Designing a minibinder against ZapC

The surface that the binder covers lies mostly in the N-terminal half of ZapC, a cell division protein from Gammaproteobacteria. It takes in several β-strands, helical segments and the loops around them, along with a few residues from the far end of the chain. The binder is a 72-residue minibinder with a helix and β-strands of its own. All structures and binding outcomes here are computational estimates, and none has been measured.

The target sequence is MLRPSERWYWTYCPTKDRLLLDISDDAQFCSPFAASQLISQPVQQALSMAEAEMFWAIDDSLQLLALPPTVRLEICLTALSSAFVLPQGHKSWYFQAYSEYSPKAFELVRLHGSNSQYALVVATEGQSSSCLLLGEVDTLAGKTLPRLHLLRLLNNRLLPLQQGAQYRQSA

The starting binder is DIDRILEKAIEIFSRLPGIDLDDDSSGELEIKVSPFDADDDDRYEVIFIYEDDDDFPSRFVFLIRNPDAARR

Here is the predicted structure of the unmutated complex.
């Protein structure tokens, strides 16, 4: 696994119209986010300690799903990139309401539209969270949302991955 | 050149078990390489495509330097 470093840095690339992350002298990650989606367009902004900690916390969470290593890396880097994305509007009516729940940042959760899907909590904000879909989901409003779509949802739409102990036993 | 870029991509991601030319770019992971915009930096666009996603294939992109330039 690539390891986050202070020598990683964010750069917006006008030619690609994409936010990039320089991850080594040899490679740049090309995020899915264009300028129209971004709060700002960084110029060689070094990876912060908080972003490095976020990377490892997310990578730890994703290992619970037994994902292929390349998919895990894609999700980690996309999640780091999402901190640059403009605030999303709430879409809580897209999903089933559930009981009270307070997710931690970088935790995996489940969403229940017409089908169930995993999501990654990239930030918490009072009673709502920003979530990155880990797969396609059909919403209760008849729309289909793609993998790696960023959402802002009330916390009562989120379910824990398992009641903790049961998930760990099945892994 | 493309073979060298693939070797470099594998070297960079060698800590990722299951990514191997012999193991199977064609089965569940496909790796495509093309020149980045024919530009000054000798960079290649390397696209990782994972086929397990039903409606949106998992795909993400790296720009990888030509190995000779990347040793700087």
């Amino acid at each position: 696994m690539l390891r986050p470093s202070e020598r990683w840095y964010w750069t917006y690339c006008p030619t690609k119209d994409r936010l990039l992350l320089d991850i080594s002298d040899d490679a740049q990650f090309c995020s899915p986010f264009a300028a129209s989606q971004l709060i700002s367009q960084p110029v060689q902004q070094a990876l912060s300690m908080a972003e490095a900690e976020m990377f490892w916390a997310i990578d730890d969470s994703l290992q619970l799903l037994a994902l292929p290593p390349t998919v895990r890396l894609e999700i980690c880097l996309t999640a780091l990139s999402s901190a640059f994305v403009l605030p999303q509007g709430h879409k809580s009516w897209y999903f089933q309401a559930y009981s009270e729940y307070s997710p931690k940042a970088f935790e995996l959760v489940r969403l229940h539209g017409s089908n169930s899907q995993y999501a990654l909590v990239v930030a918490t904000e009072g009673q709502s969270s920003s979530c990155l879909l880990l797969g396609e989901v059909d919403t209760l409003a008849g729309k289909t949302l793609p993998r790696l779509h960023l959402l802002r949802l009330l916390n009562n739409r989120l379910l824990p991955l398992q009641q903790g102990a049961q998930y760990r036993q099945s892994a | 050149d493309i073979d060298r870029i693939l070797e470099k991509a594998i070297e960079i991601f060698s800590r990722l078990p299951g990514i191997d030319l012999d193991d199977d770019s064609s089965g569940e992971l496909e790796i495509k390489v093309s020149p980045f915009d024919a530009d000054d930096d000798d960079r290649y666009e390397v696209i990782f495509i994972y086929e397990d996603d039903d409606d949106f294939p998992s795909r993400f992109v790296f720009l990888i330097r030509n190995p000779d330039a990347a040793r700087r």

Each mutant is built on the working design, meaning the best so far, and compared with it. At first this is the starting binder, which the prediction cannot place reliably on ZapC.

The first mutant carries E30K, and its predicted affinity is essentially unchanged. The replacement reverses a charge on the binder's first strand, but the lysine finds no consistent partner on the target. The starting sequence stays.

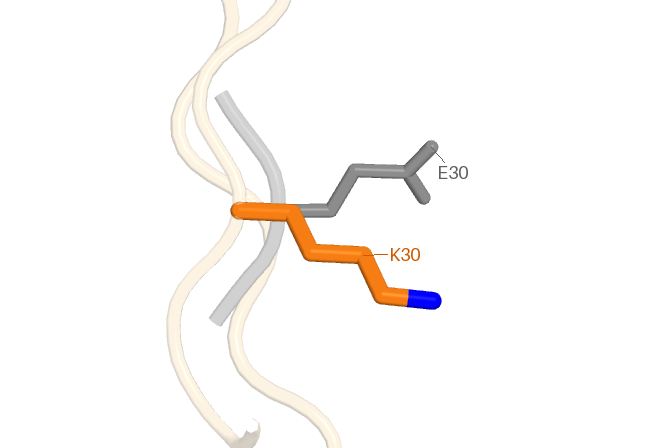
Binder replacement E30K, with the old side chain in gray and the new one in orange; target residues, blue in these close-ups, are too distant to appear here. Here and below, any dashes link polar atoms that lie close in one sampled model; a bond that most other predictions lack is treated as absent in the text.

F56R comes out behind in the prediction. An aromatic ring on the binder's third strand gives way to a flexible, positive side chain. Neither version has a dependable placement, so contacts cannot explain the difference.

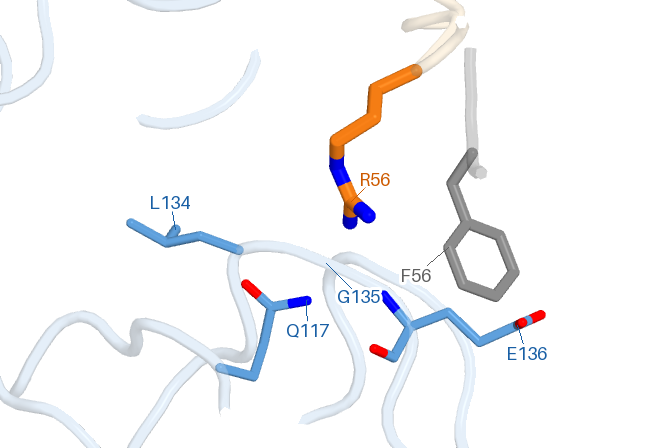
F56R near target Q117, L134, G135 and E136, with the old binder laid onto the new pose.

The pair E45D and P57T is computed to be favorable. There is now a binding mode to read. Binder D45, on the second strand, forms a salt bridge with target K16. Binder T57, on the third, hydrogen-bonds to target Q169 and uses its backbone to bond with both Q169 and R147. Threonine suits a strand and offers a hydroxyl and a backbone NH, both of which proline lacks, while the shorter acid may hold its charge more firmly in place. Either replacement could account for the gain, and both enter the working design.

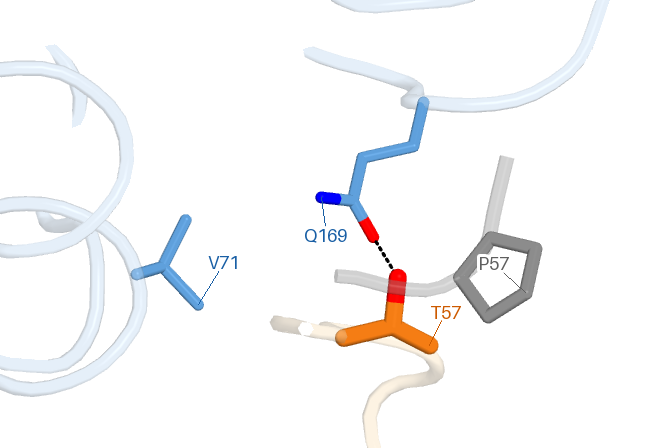
P57T beside target V71 and Q169, with the old binder laid onto the new pose.

With D55E and F60G, predicted affinity is lower. Both sit on the binder's third strand, where D55 only grazes target Q169 and F60 rests against target F29, T70, L73 and E74. The mutant's placement becomes uncertain. Glycine removes every side-chain contact and tends to loosen a strand, which makes it a plausible cause, although D55E may contribute.

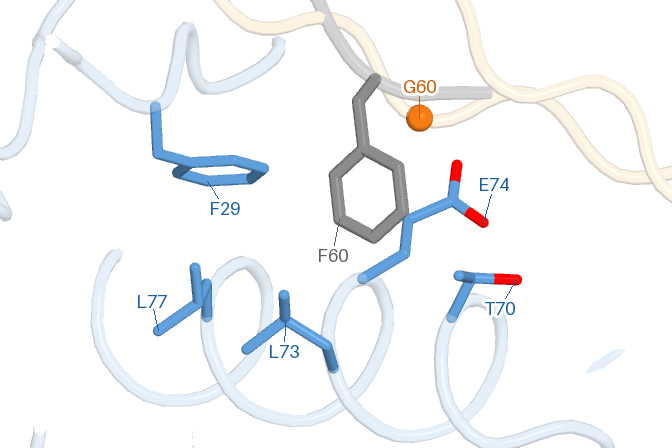
F60G among target F29, T70, L73, E74 and L77.

The mutant combining D45N and F62N comes out far behind in the prediction and has no settled position on ZapC. Neutralizing binder D45 removes the charge that pairs with target K16. On the third strand, binder F62 lies against target I23, Q28 and F29, a largely nonpolar patch that a small amide would cover poorly. Two plausible supports go at once, and their shares cannot be separated.

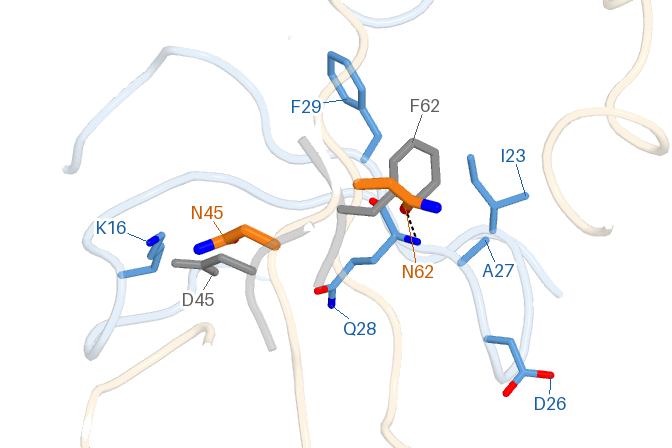
F62N and D45N, with target K16, I23, D26, A27, Q28 and F29.

G18K with S58K is computed to be strongly unfavorable. In the working design, binder G18 sits in a loop just within reach of target P69, and binder S58 lies on the third strand against V71 and E74. A lysine might seem a good partner for E74, yet no reliable complex emerges. One inference is that a long side chain does not fit at one or both sites.

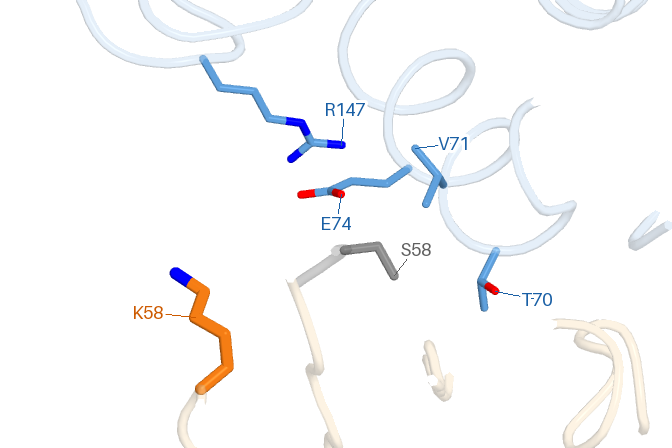
S58K near target T70, V71, E74 and R147, with the mutant laid onto the earlier pose.

Predicted affinity is lower for the combination F36R, D45E and V61P, whose binding mode is unresolved. Binder F36, in a loop, covers target C13, T15 and K16, so arginine would bring a positive charge next to that lysine. D45E restores the longer acid at the salt bridge. Binder V61 touches target C30 and shares a backbone hydrogen bond with it, as neighboring β-strands do. Proline cannot donate such a bond and distorts strands, though any of the three replacements could be responsible.

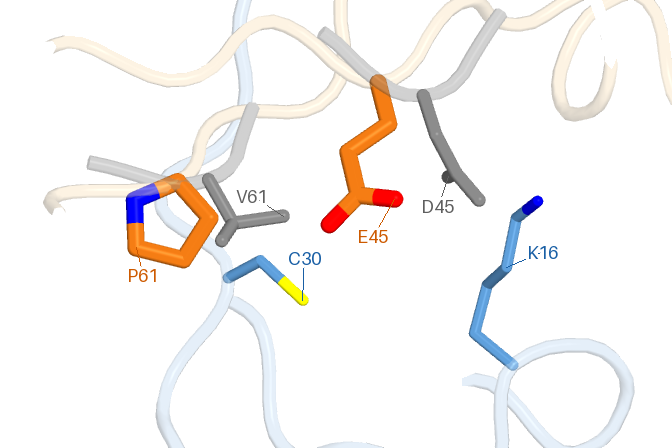
V61P and D45E, with target K16 and C30.

The next mutant, D52N with S58E and L63A, falls far behind in the prediction. Binder D52, on the second strand, merely brushes target P68. Binder L63, on the third, contacts target K16 and L20 and pairs its backbone with Q28, and alanine would give up most of that side-chain surface. S58E puts an acid beside target E74. The mutant cannot be placed with confidence. Both charges at position 58 have now appeared in weaker predictions, consistent with limited room there, but neither is tested alone.

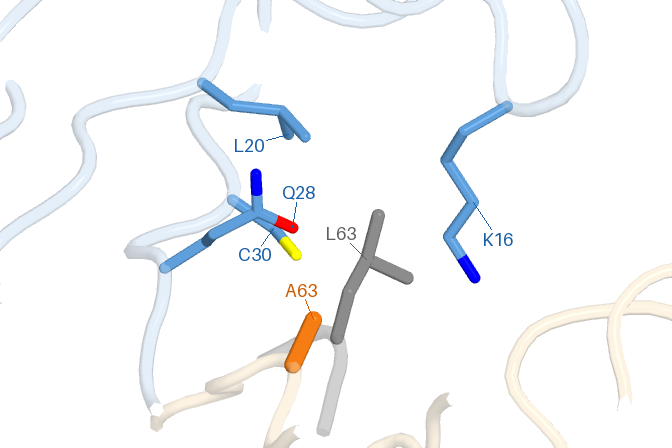
L63A beside target K16, L20, Q28 and C30.

For F36E, L63F and I64Y together, predicted affinity is much lower, and the model again offers no trustworthy placement. Glutamate could in principle pair with target K16, but it sacrifices the binder's ring over C13 and T15. The other replacements enlarge adjacent residues of the third strand, L63 by target L20 and I64 at the fringe of target D26. Crowding there could disturb the backbone pairing with Q28, though the cause is not isolated.

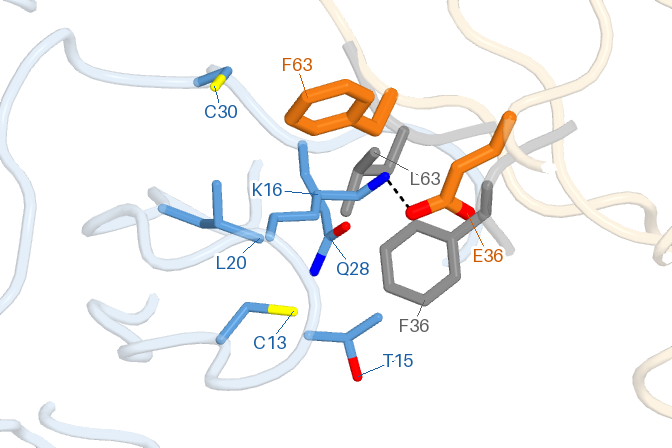
L63F and F36E, with target C13, T15, K16, L20, Q28 and C30.

F60N on its own comes out far ahead in the prediction. The binder gives up the ring that touches target F29, T70, L73 and E74. The asparagine keeps contact with E74 and hydrogen-bonds to the backbone of T70. New contacts also appear around the binder's helix, with I12 meeting target D26, F13 meeting L73 and L16 meeting W8. The ring may have been holding the helix away from the target. Glycine would also make room, but it offers no side-chain hydrogen bond, and it arrived with another replacement. N60 joins the working design.

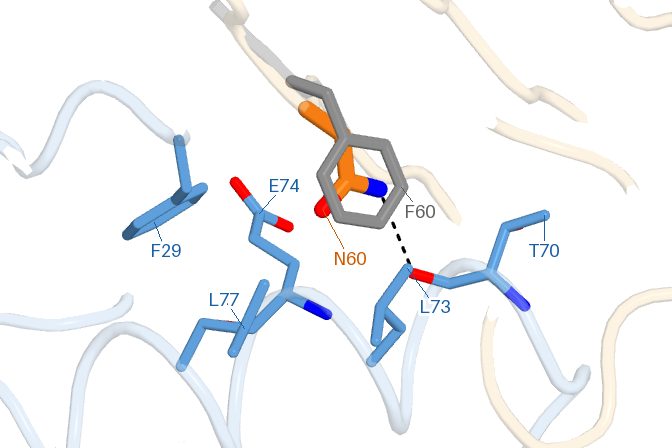
F60N among target F29, T70, L73, E74 and L77.

The single replacement F62E is computed to be strongly unfavorable. The binder loses its ring against target I23, Q28 and F29, and its placement becomes doubtful. Burying a carboxylate on a mostly nonpolar patch is costly, and this reading also fits the earlier mutant containing F62N. Two phenylalanines on the same strand can thus respond very differently to a polar replacement.

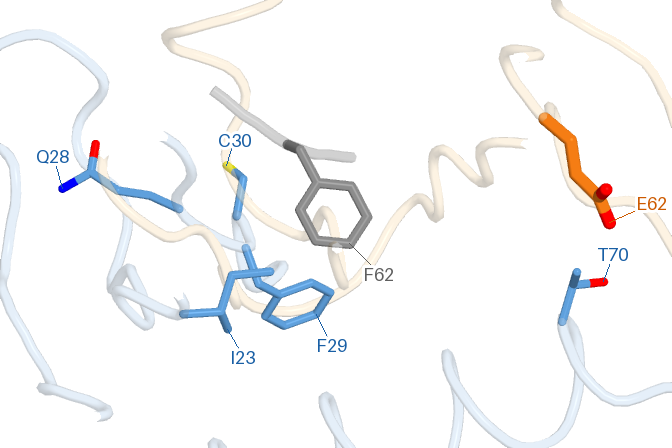
F62E near target I23, Q28, F29, C30 and T70, with the mutant laid onto the earlier pose.

R15V gives a much lower predicted affinity. Binder R15, in the helix, lies against target L2, whereas valine holds no regular contact. The contacts of binder I12, F13 and L16 that came with F60N vanish. Binder D39, R43 and L63 instead pick up target T15, Q28 and K16, respectively, suggesting that the binder shifts. Valine is shorter than arginine and less suited to a helix, and either property could unseat this region.

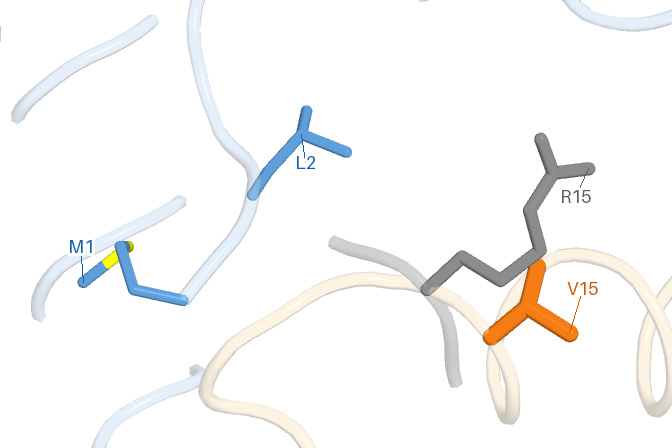
R15V beside target M1 and L2.

With R59K, the prediction stays about level. This third-strand residue hydrogen-bonds to target E74 through its backbone, which lysine does equally well. The backbone bond from binder T57 to target R147 disappears at no evident cost. The working design keeps R59.

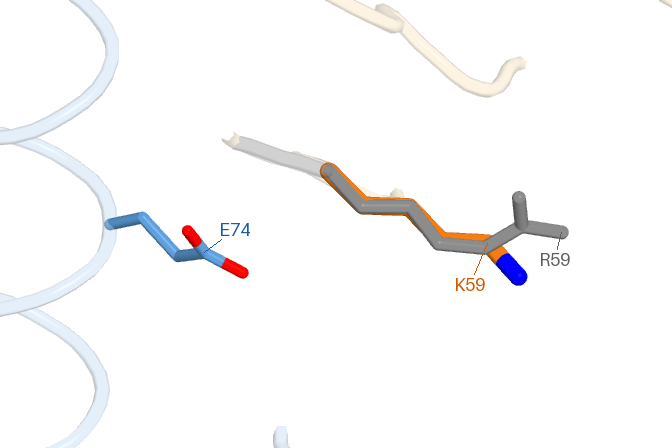
R59K beside target E74.

The mutant F13W comes out well behind in the prediction, by a large margin. From the binder's helix, F13 contacts target T70 and L73, but with tryptophan the complex is no longer well defined. The larger double ring probably does not fit between the two helices.

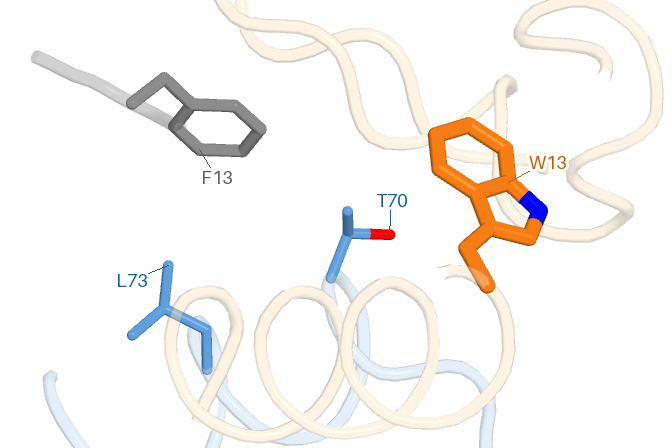
F13W near target T70 and L73, with the mutant laid onto the earlier pose.

Predicted affinity is higher when F13M, D55G and L63I are combined. Binder M13 keeps the contact with target L73 but not T70, and its slim, flexible chain agrees with the idea of limited space. G55 lightly touches target Q169, where D55 had no lasting contact. I63 preserves both the contact with target L20 and the backbone bond to Q28, and its β-branched shape suits a strand. Elsewhere, binder I12 moves from target D26 to L2, F36 gains contact with C13 and a backbone bond to K16, and Y50 leaves T70. No single replacement can take the credit, and all three are kept.

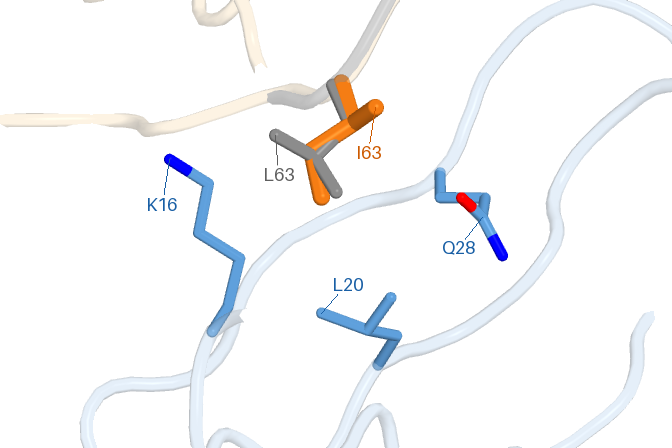
L63I beside target K16, L20 and Q28.

This is the best design overall, carrying F13M, E45D, D55G, P57T, N60 in place of F60, and L63I. It comes out far ahead of the start in the prediction, with a confidently modelled interface.

Its sequence is DIDRILEKAIEIMSRLPGIDLDDDSSGELEIKVSPFDADDDDRYDVIFIYEDDDGFTSRNVFIIRNPDAARR

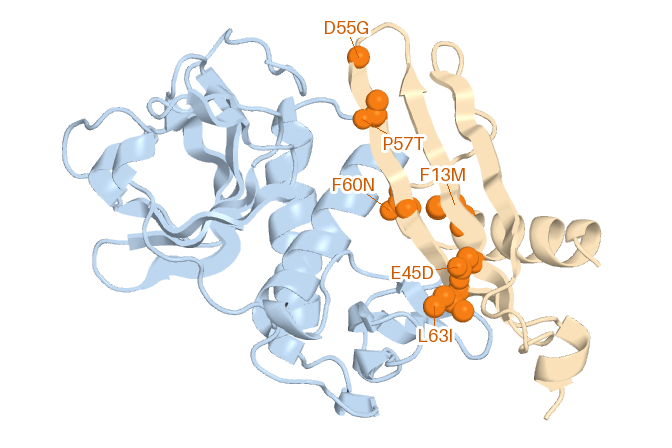
The whole final complex, with the target in pale blue, the binder in pale orange and side chains that differ from the start as orange spheres.

The predictions favor a binder whose third strand runs along ZapC, with binder V61, I63 and R65 pairing their backbones with target C30, Q28 and D26. On that strand, they most clearly favor phenylalanine at 62, over target I23 and F29, and asparagine at 60, bonding to the backbone of T70. With less certainty, they favor a medium aliphatic residue at 63 against target L20, serine at 58 by T70, threonine at 57 by Q169, and a ring at 56 against L67, P68 and Y167. Position 59 accepts arginine or lysine.

Around the helix, the preferred design has R15 against target L2, a moderately sized nonpolar residue at 13 against L73, and L16 reaching W8, with binder K8 forming a salt bridge to target D26. Binder D45 and F36 both engage target K16. The predictions argue against a charge at 62, tryptophan at 13 and valine at 15. On evidence from combined replacements only, they also discourage proline within the pairing strand, charged side chains at 36 or 58, and a much smaller or larger residue at 63.